The target is the bacterial divalent-cation tolerance protein CutA.

Target sequence: MSDFNLIIVTAPDEEVAASIAKTIVEERLAGCVNIVKGIRSIYSWEGKTEDEPEVMMFIKTRKSLYKPLERRLIDLHPYSVPEVICLELKDGSEDYFKWLRDVTVDI

Starting nanobody, numbered sequentially along the chain: QVQLAESGGGLVQPGGSLRLSCSASGGTSRINYMGWYRQAPGKQRELVASIVNKRITTTNYADSVKGRFTISRDNVEKRVYLEMNNLKPEDTAVYYCNAYEERRGYWGQGTQVTVSS

Folding the sequences together gives this model.
Amino acid sequence: MSDFNLIIVTAPDEEVAASIAKTIVEERLAGCVNIVKGIRSIYSWEGKTEDEPEVMMFIKTRKSLYKPLERRLIDLHPYSVPEVICLELKDGSEDYFKWLRDVTVDI
Amino acid sequence: QVQLAESGGGLVQPGGSLRLSCSASGGTSRINYMGWYRQAPGKQRELVASIVNKRITTTNYADSVKGRFTISRDNVEKRVYLEMNNLKPEDTAVYYCNAYEERRGYWGQGTQVTVSS
Repeated sequence: MSDFNLIIVTAPDEEVAASIAKTIVEERLAGCVNIVKGIRSIYSWEGKTEDEPEVMMFIKTRKSLYKPLERRLIDLHPYSVPEVICLELKDGSEDYFKWLRDVTVDI
Repeated sequence: QVQLAESGGGLVQPGGSLRLSCSASGGTSRINYMGWYRQAPGKQRELVASIVNKRITTTNYADSVKGRFTISRDNVEKRVYLEMNNLKPEDTAVYYCNAYEERRGYWGQGTQVTVSS
């Protein structure tokens, strides 16, 4: 496994997602955020099936930054129970990972 | 359960102004997100503006309305406004209020805004 994670977050609209993304990149908690508009989220909440339009965020950063990133995301996110899930990146291009390290805080 | 009620829609001439209001009632938890969306006939619903109230207040706008529309939330925290200035025929749509309590989204019934001579 590499030293890097992919974090998936959903948000209610694209401008909220962009605001969160700018904040975490400016704070060097993440190196890159991709925002995908036009997703449809179907999920169970309090005994009912919800069906809502949302956007998806793909966040790339160091493995070591997951916990502070998670805390910041929960602080910024409008939902009480935001979707913040983490996948370990098995591999990636060497130059891209070097860049990710260069643009994020160490430790 | 949160119930949303919109008001303030109507017919206005191009260049005119309207103020939409949405009140939220019911619910037992804090509402941190409120937003306005619109849907014109034959088009997909689109974001107009949203406001997030957590440790800080953040306002968000679609590019098509920046500088003309202002979203705000009064001190009661359960009412959101959309000030719409310099209205154009392209702004004609049904405007919907949206709010999230915890993880559940709620929608109002919509209010018609028509910009026509």

All structures and binding effects described here are computed predictions rather than measurements.

## Threonine at 56

If you try I56→T in the binder, what do you expect for binding? The prediction is an improvement. Neither side chain makes a lasting contact with CutA from this CDR2 position, so the contacts don't explain the gain. This variant becomes the parent sequence, the best design so far and the base for further changes.

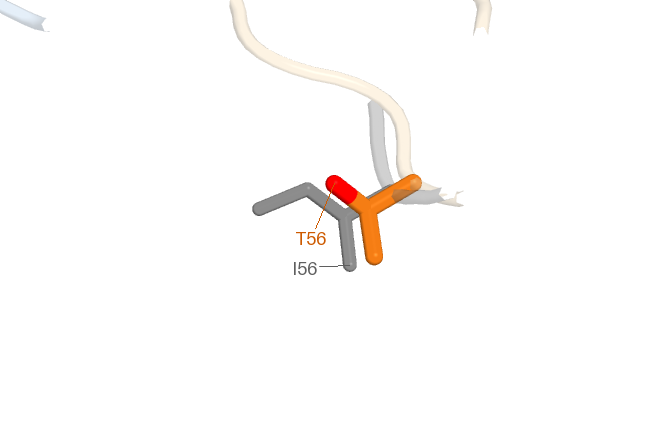
I56→T, with the old side chain gray and the new one orange; target residues, blue in close-ups, are too distant to appear here. Only one of the repeated predictions is pictured each time, with dashes for its possible hydrogen bonds; the text counts only contacts that most of the models share.

## Isoleucine at 33, leucine at 104

Would Y33→I + R104→L make the binder better? Probably not; it looks far worse. In CDR1, isoleucine still touches the target's P78 but gives up tyrosine's contacts with P12, D13 and V16. In CDR3, leucine lies against the target's Y43, W45 and E50, without arginine's salt bridge to E50 or hydrogen bond to the W45 backbone. Either change, or both, could be responsible.

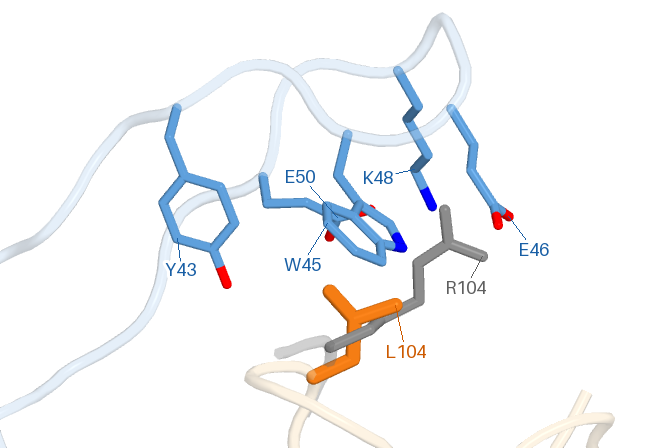
R104→L beside the target's Y43, W45 and E50.

## Serine at 105

If G105→S is the only difference from the parent sequence, does binding stay the same? No, it is predicted to fall sharply. This CDR3 glycine only grazes the target's E52, whereas serine hydrogen-bonds to it. Elsewhere, though, the binder's Y37 loses its bond to the backbone of target P12, so making room for a side chain may disturb the wider fit.

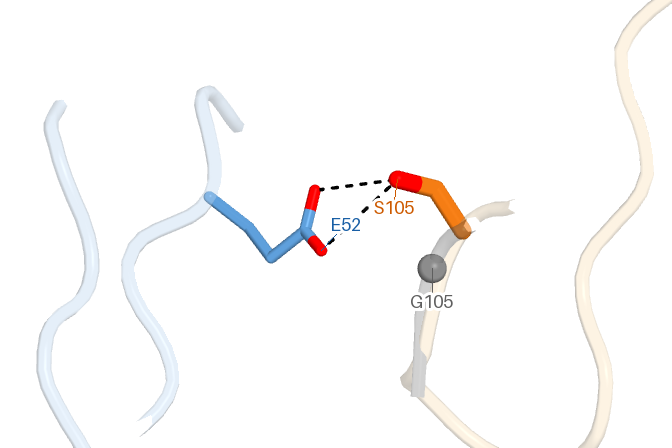
G105→S next to the target's E52.

## Aspartate at 105

What would you anticipate from G105→D? A large decline in predicted binding. The variant has no reliable placement on CutA, leaving no new contacts to interpret. Repulsion from the target's E52 is plausible, but since neutral serine also fares badly, glycine's small size or flexibility may matter more.

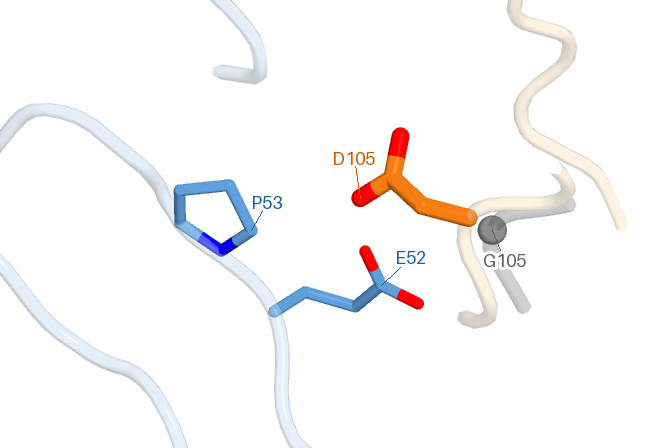
G105→D laid onto the parent sequence's pose, near the target's E52 and P53.

## Tryptophan at 103

Would R103→W improve the binder? Probably not; it looks much worse. This CDR3 arginine nestles against the target's Y43, W45 and Y79, hydrogen-bonds to T10 and Y43, and forms a salt bridge with E54. With tryptophan, no convincing bound arrangement emerges. A bulky, neutral ring presumably cannot serve both the aromatic patch and the acid.

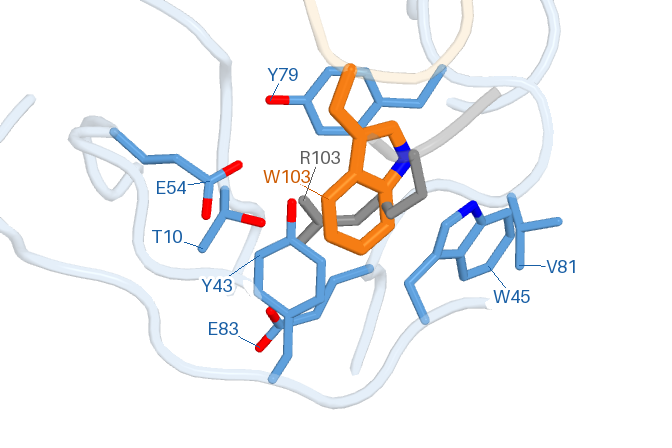
R103→W among the target's Y43, W45, E54 and Y79.

## Glycine at 102

With E102→G as the only change, does binding hold steady? No, it is predicted to increase. The CDR3 glutamate touches the target's S80 but sits near the similarly negative E46. Glycine removes that likely repulsion and makes a backbone-to-backbone hydrogen bond with S80.

The binder also shifts: its framework residues Y37 and L47 gain hydrogen bonds to target D13 and E15, respectively, while its N32 leaves target P78 and its Y33 leaves target P12. The benefit may come from the local relief, the new seating or both. G102 joins T56 in the parent sequence.

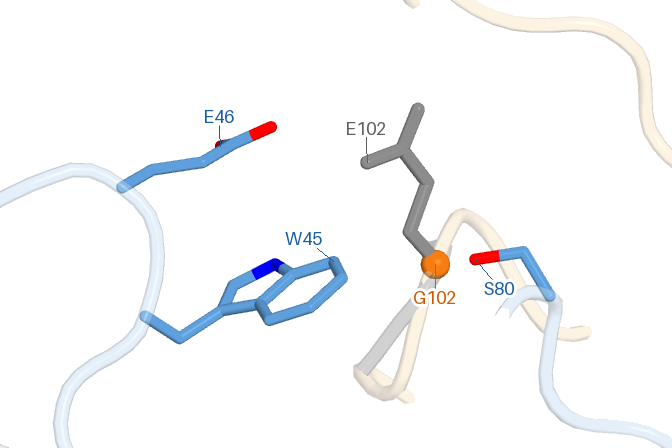
E102→G with the target's W45, E46 and S80.

## Methionine at 103

If you try R103→M, what happens to binding? It drops steeply in the prediction. Methionine touches the target's W45 and bonds to Y43 through its backbone, but the salt bridge to E54 is gone. The binder moves, and its Y37 and L47 lose their recently gained bonds. A flexible hydrophobic chain seems a poor substitute for the charge.

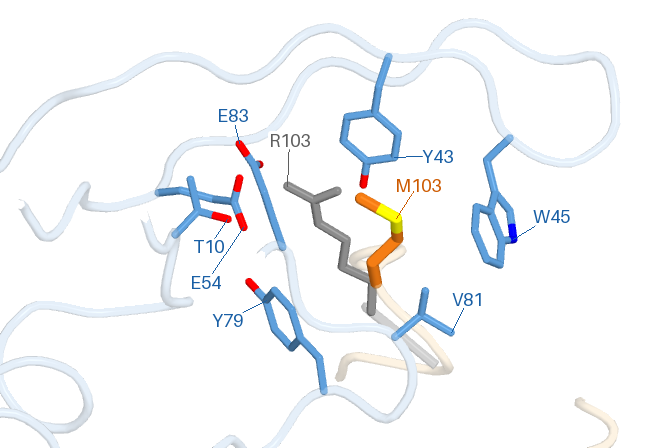
R103→M near the target's Y43, W45 and E54.

## Threonine at 54

Does K54→T make a better binder? Probably not; it looks far worse. This CDR2 lysine hydrogen-bonds to the target's backbone at I74, H77 and Y79. Threonine keeps the contact with target D75 but none of those bonds, probably because it is too short to reach the carbonyl oxygens.

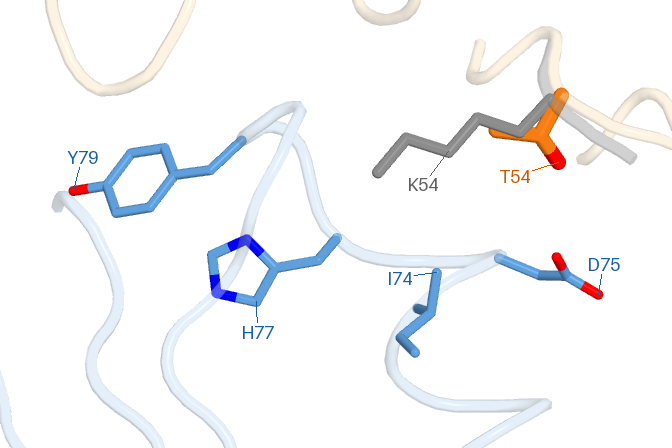
K54→T beside the target's I74, D75, H77 and Y79.

## Phenylalanine at 102

If G102→F is the sole difference, does binding remain the same? Yes, the prediction is about level. Phenylalanine rests against the target's Y43, W45 and V81, but the backbone bond to S80 disappears, as does the bond from binder T58 to target R72. Gains and losses may cancel, and the parent sequence keeps glycine.

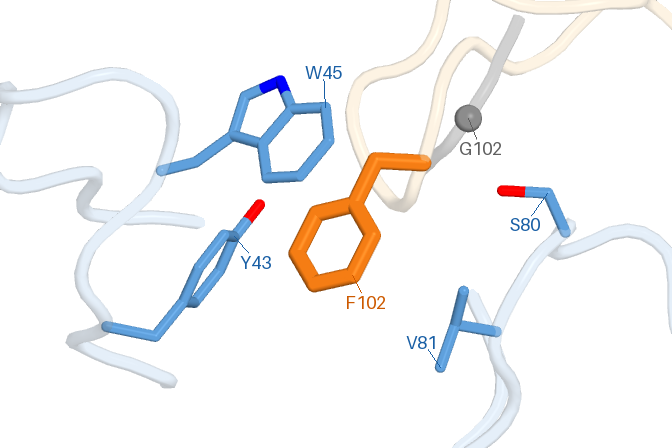
G102→F with the target's Y43, W45, S80 and V81.

## Leucine at 33

What do you expect from Y33→L? A large predicted loss of binding. Since the binder's shift, tyrosine's steady partner is the target's P78, which leucine also touches. The binder's Y37 loses its packing against target D13, although new hydrogen bonds appear elsewhere. The contacts give no clear explanation, but a flat aromatic ring may suit proline better than a branched chain does.

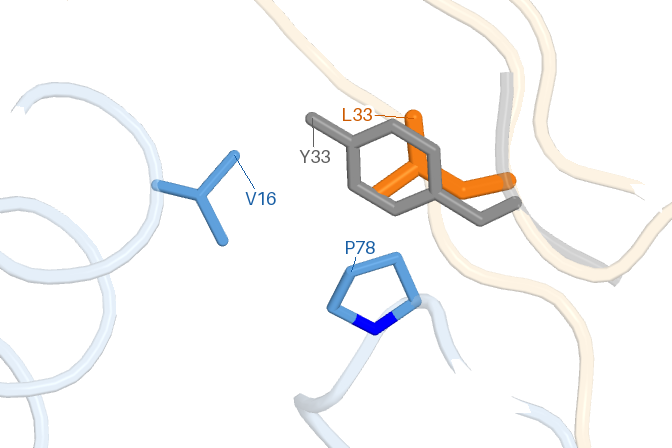
Y33→L near the target's V16 and P78.

## Arginine at 33

Would Y33→R help the binder? Probably not; it looks much worse. Arginine also preserves the contact with target P78, yet the binder's Y37 and L47 lose their hydrogen bonds to target D13 and E15. Position 33 may therefore influence how the framework settles onto CutA.

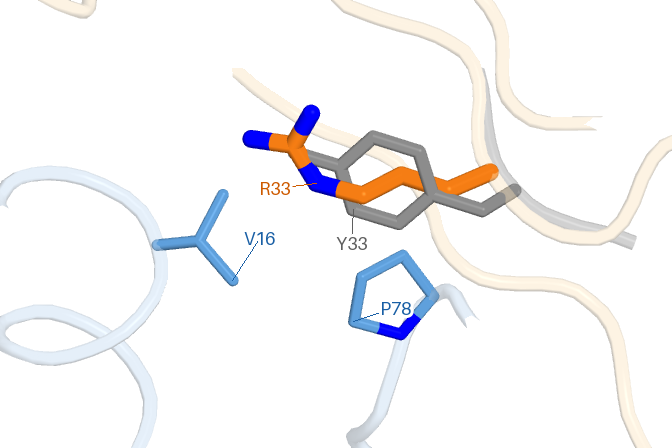
Y33→R alongside the target's V16 and P78.

## Isoleucine at 103

Does R103→I alone leave binding unchanged? No, modelled binding weakens greatly. Isoleucine meets the target's Y43, W45 and V81 but cannot pair with E54. As with methionine, the binder shifts and loses its framework bonds to target D13 and E15. Every neutral replacement tried here fares badly, which points to a need for arginine's charge and reach.

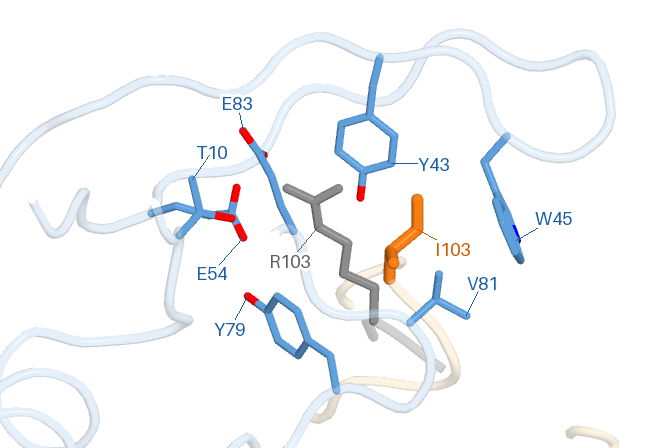
R103→I among the target's Y43, W45, E54 and V81.

## Histidine at 55, methionine at 104

If you try R55→H + R104→M, how should binding respond? The prediction is a decline. In CDR2, histidine only brushes the target's D75, where arginine makes a salt bridge. In CDR3, methionine turns the salt bridge with target E50 into simple packing. A new bond from binder T56 to D75 apparently fails to compensate, though the cost can't be assigned to either change.

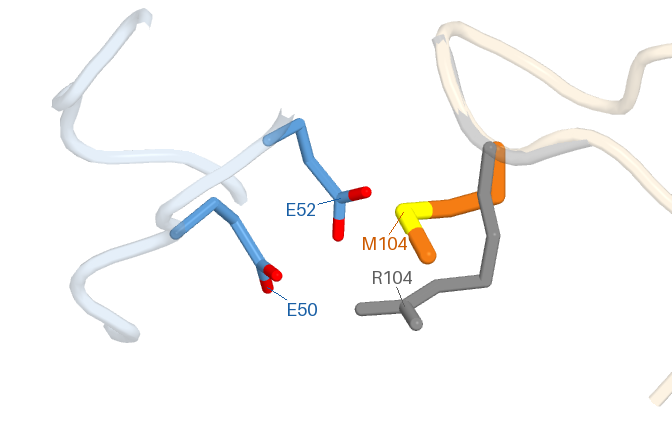
R104→M beside the target's E50 and E52.

## Lysine at 33

Would Y33→K make the binder better? Probably not; it looks far worse. Lysine behaves like arginine, staying against target P78 while the framework bonds to target D13 and E15 vanish. A flexible, positive chain appears unable to do the ring's job.

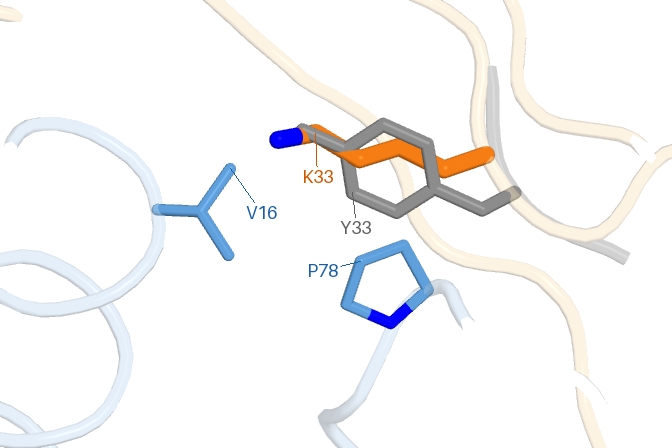
Y33→K with the target's V16 and P78.

## Leucine at 52

If only V52→L separates a variant from the parent sequence, is binding the same? No, it is expected to be much weaker. This CDR2 valine sits against the target's L76, and leucine extends to H77 too. Meanwhile, binder Y37 loses packing against target D13, and binder T58 loses its bond to target R72. The extra bulk may push neighboring surfaces out of alignment.

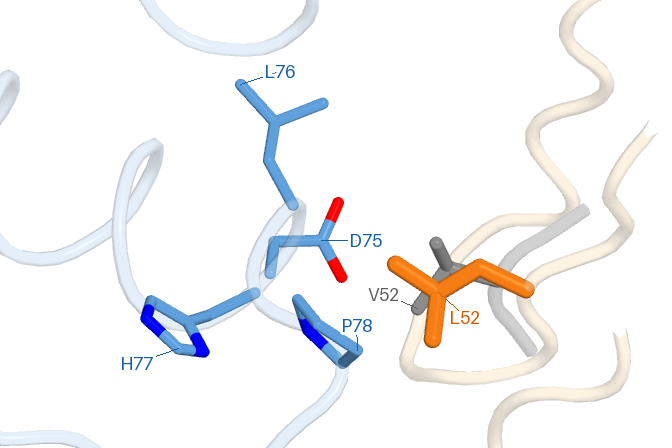
V52→L near the target's L76 and H77.

## Phenylalanine at 33, serine at 55

What would you anticipate from Y33→F + R55→S? Better predicted binding. Phenylalanine keeps an aromatic ring against the target's P78. Serine swaps the salt bridge with target D75 for a hydrogen bond and removes a positive charge near target R71, which may ease repulsion. Neither change is tested alone, so the credit can't be divided, and both enter the parent sequence.

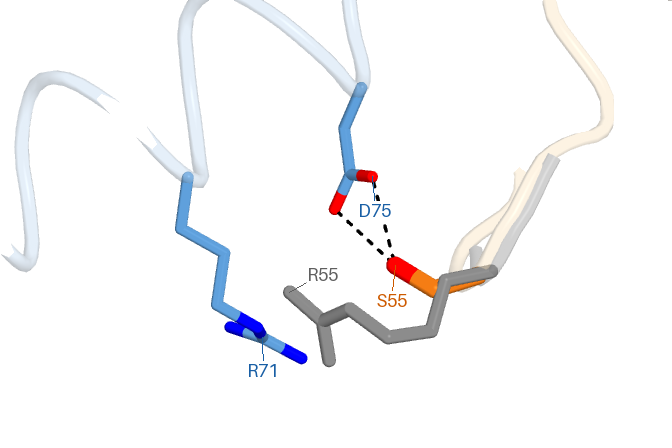
R55→S beside the target's R71 and D75.

## Asparagine at 55

Does S55→N improve the binder? Probably not; it looks essentially unchanged. Asparagine hydrogen-bonds to the target's D75 just as serine does, suggesting that either neutral, polar side chain is enough. Serine stays.

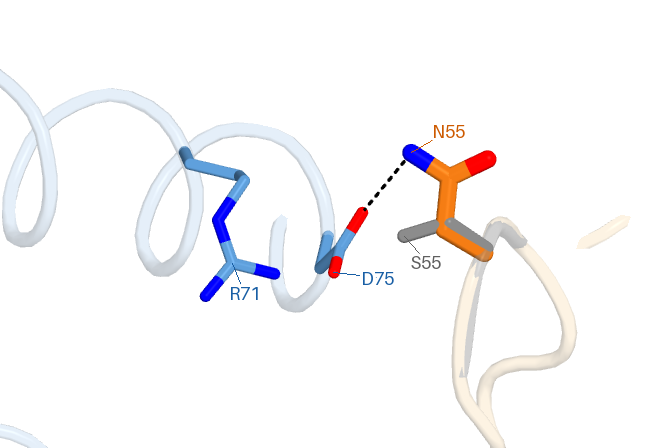
S55→N with the target's R71 and D75.

## What CutA wants from a binder

The best design overall carries Y33→F + R55→S + I56→T + E102→G. It is predicted to bind far better than the starting nanobody, with a confidently modelled interface.

Final sequence: QVQLAESGGGLVQPGGSLRLSCSASGGTSRINFMGWYRQAPGKQRELVASIVNKSTTTTNYADSVKGRFTISRDNVEKRVYLEMNNLKPEDTAVYYCNAYEGRRGYWGQGTQVTVSS

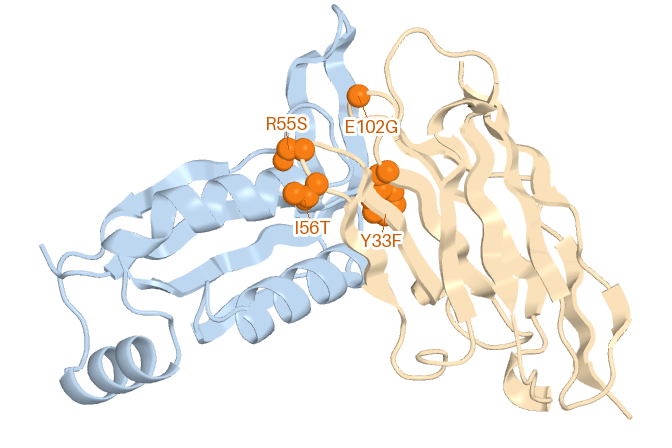
The final complex, with CutA pale blue, the binder pale orange and the changed side chains as orange spheres.

The predictions favor long, positive side chains at two binder anchors: R103, which lies against the target's Y43, W45 and Y79 and pairs with E54, and K54, which reaches the target's backbone at I74, H77 and Y79. They also favor an aromatic ring at binder position 33 against target P78, a compact valine at 52 against target L76, and glycine at 105. The binder's R104 pairs with target E50 and looks worth keeping, although it is never changed alone.

Binder positions 55 and 102 allow more choice. Serine or asparagine suits 55, and glycine or phenylalanine suits 102, all avoiding a like charge near the target. The framework takes part as well, with binder Y37 and L47 bonding to target D13 and E15.

The predictions argue against hydrophobic replacements at 103, a short side chain at 54, nonaromatic residues at 33 and added bulk at 52 or 105, even when the change makes a new local contact.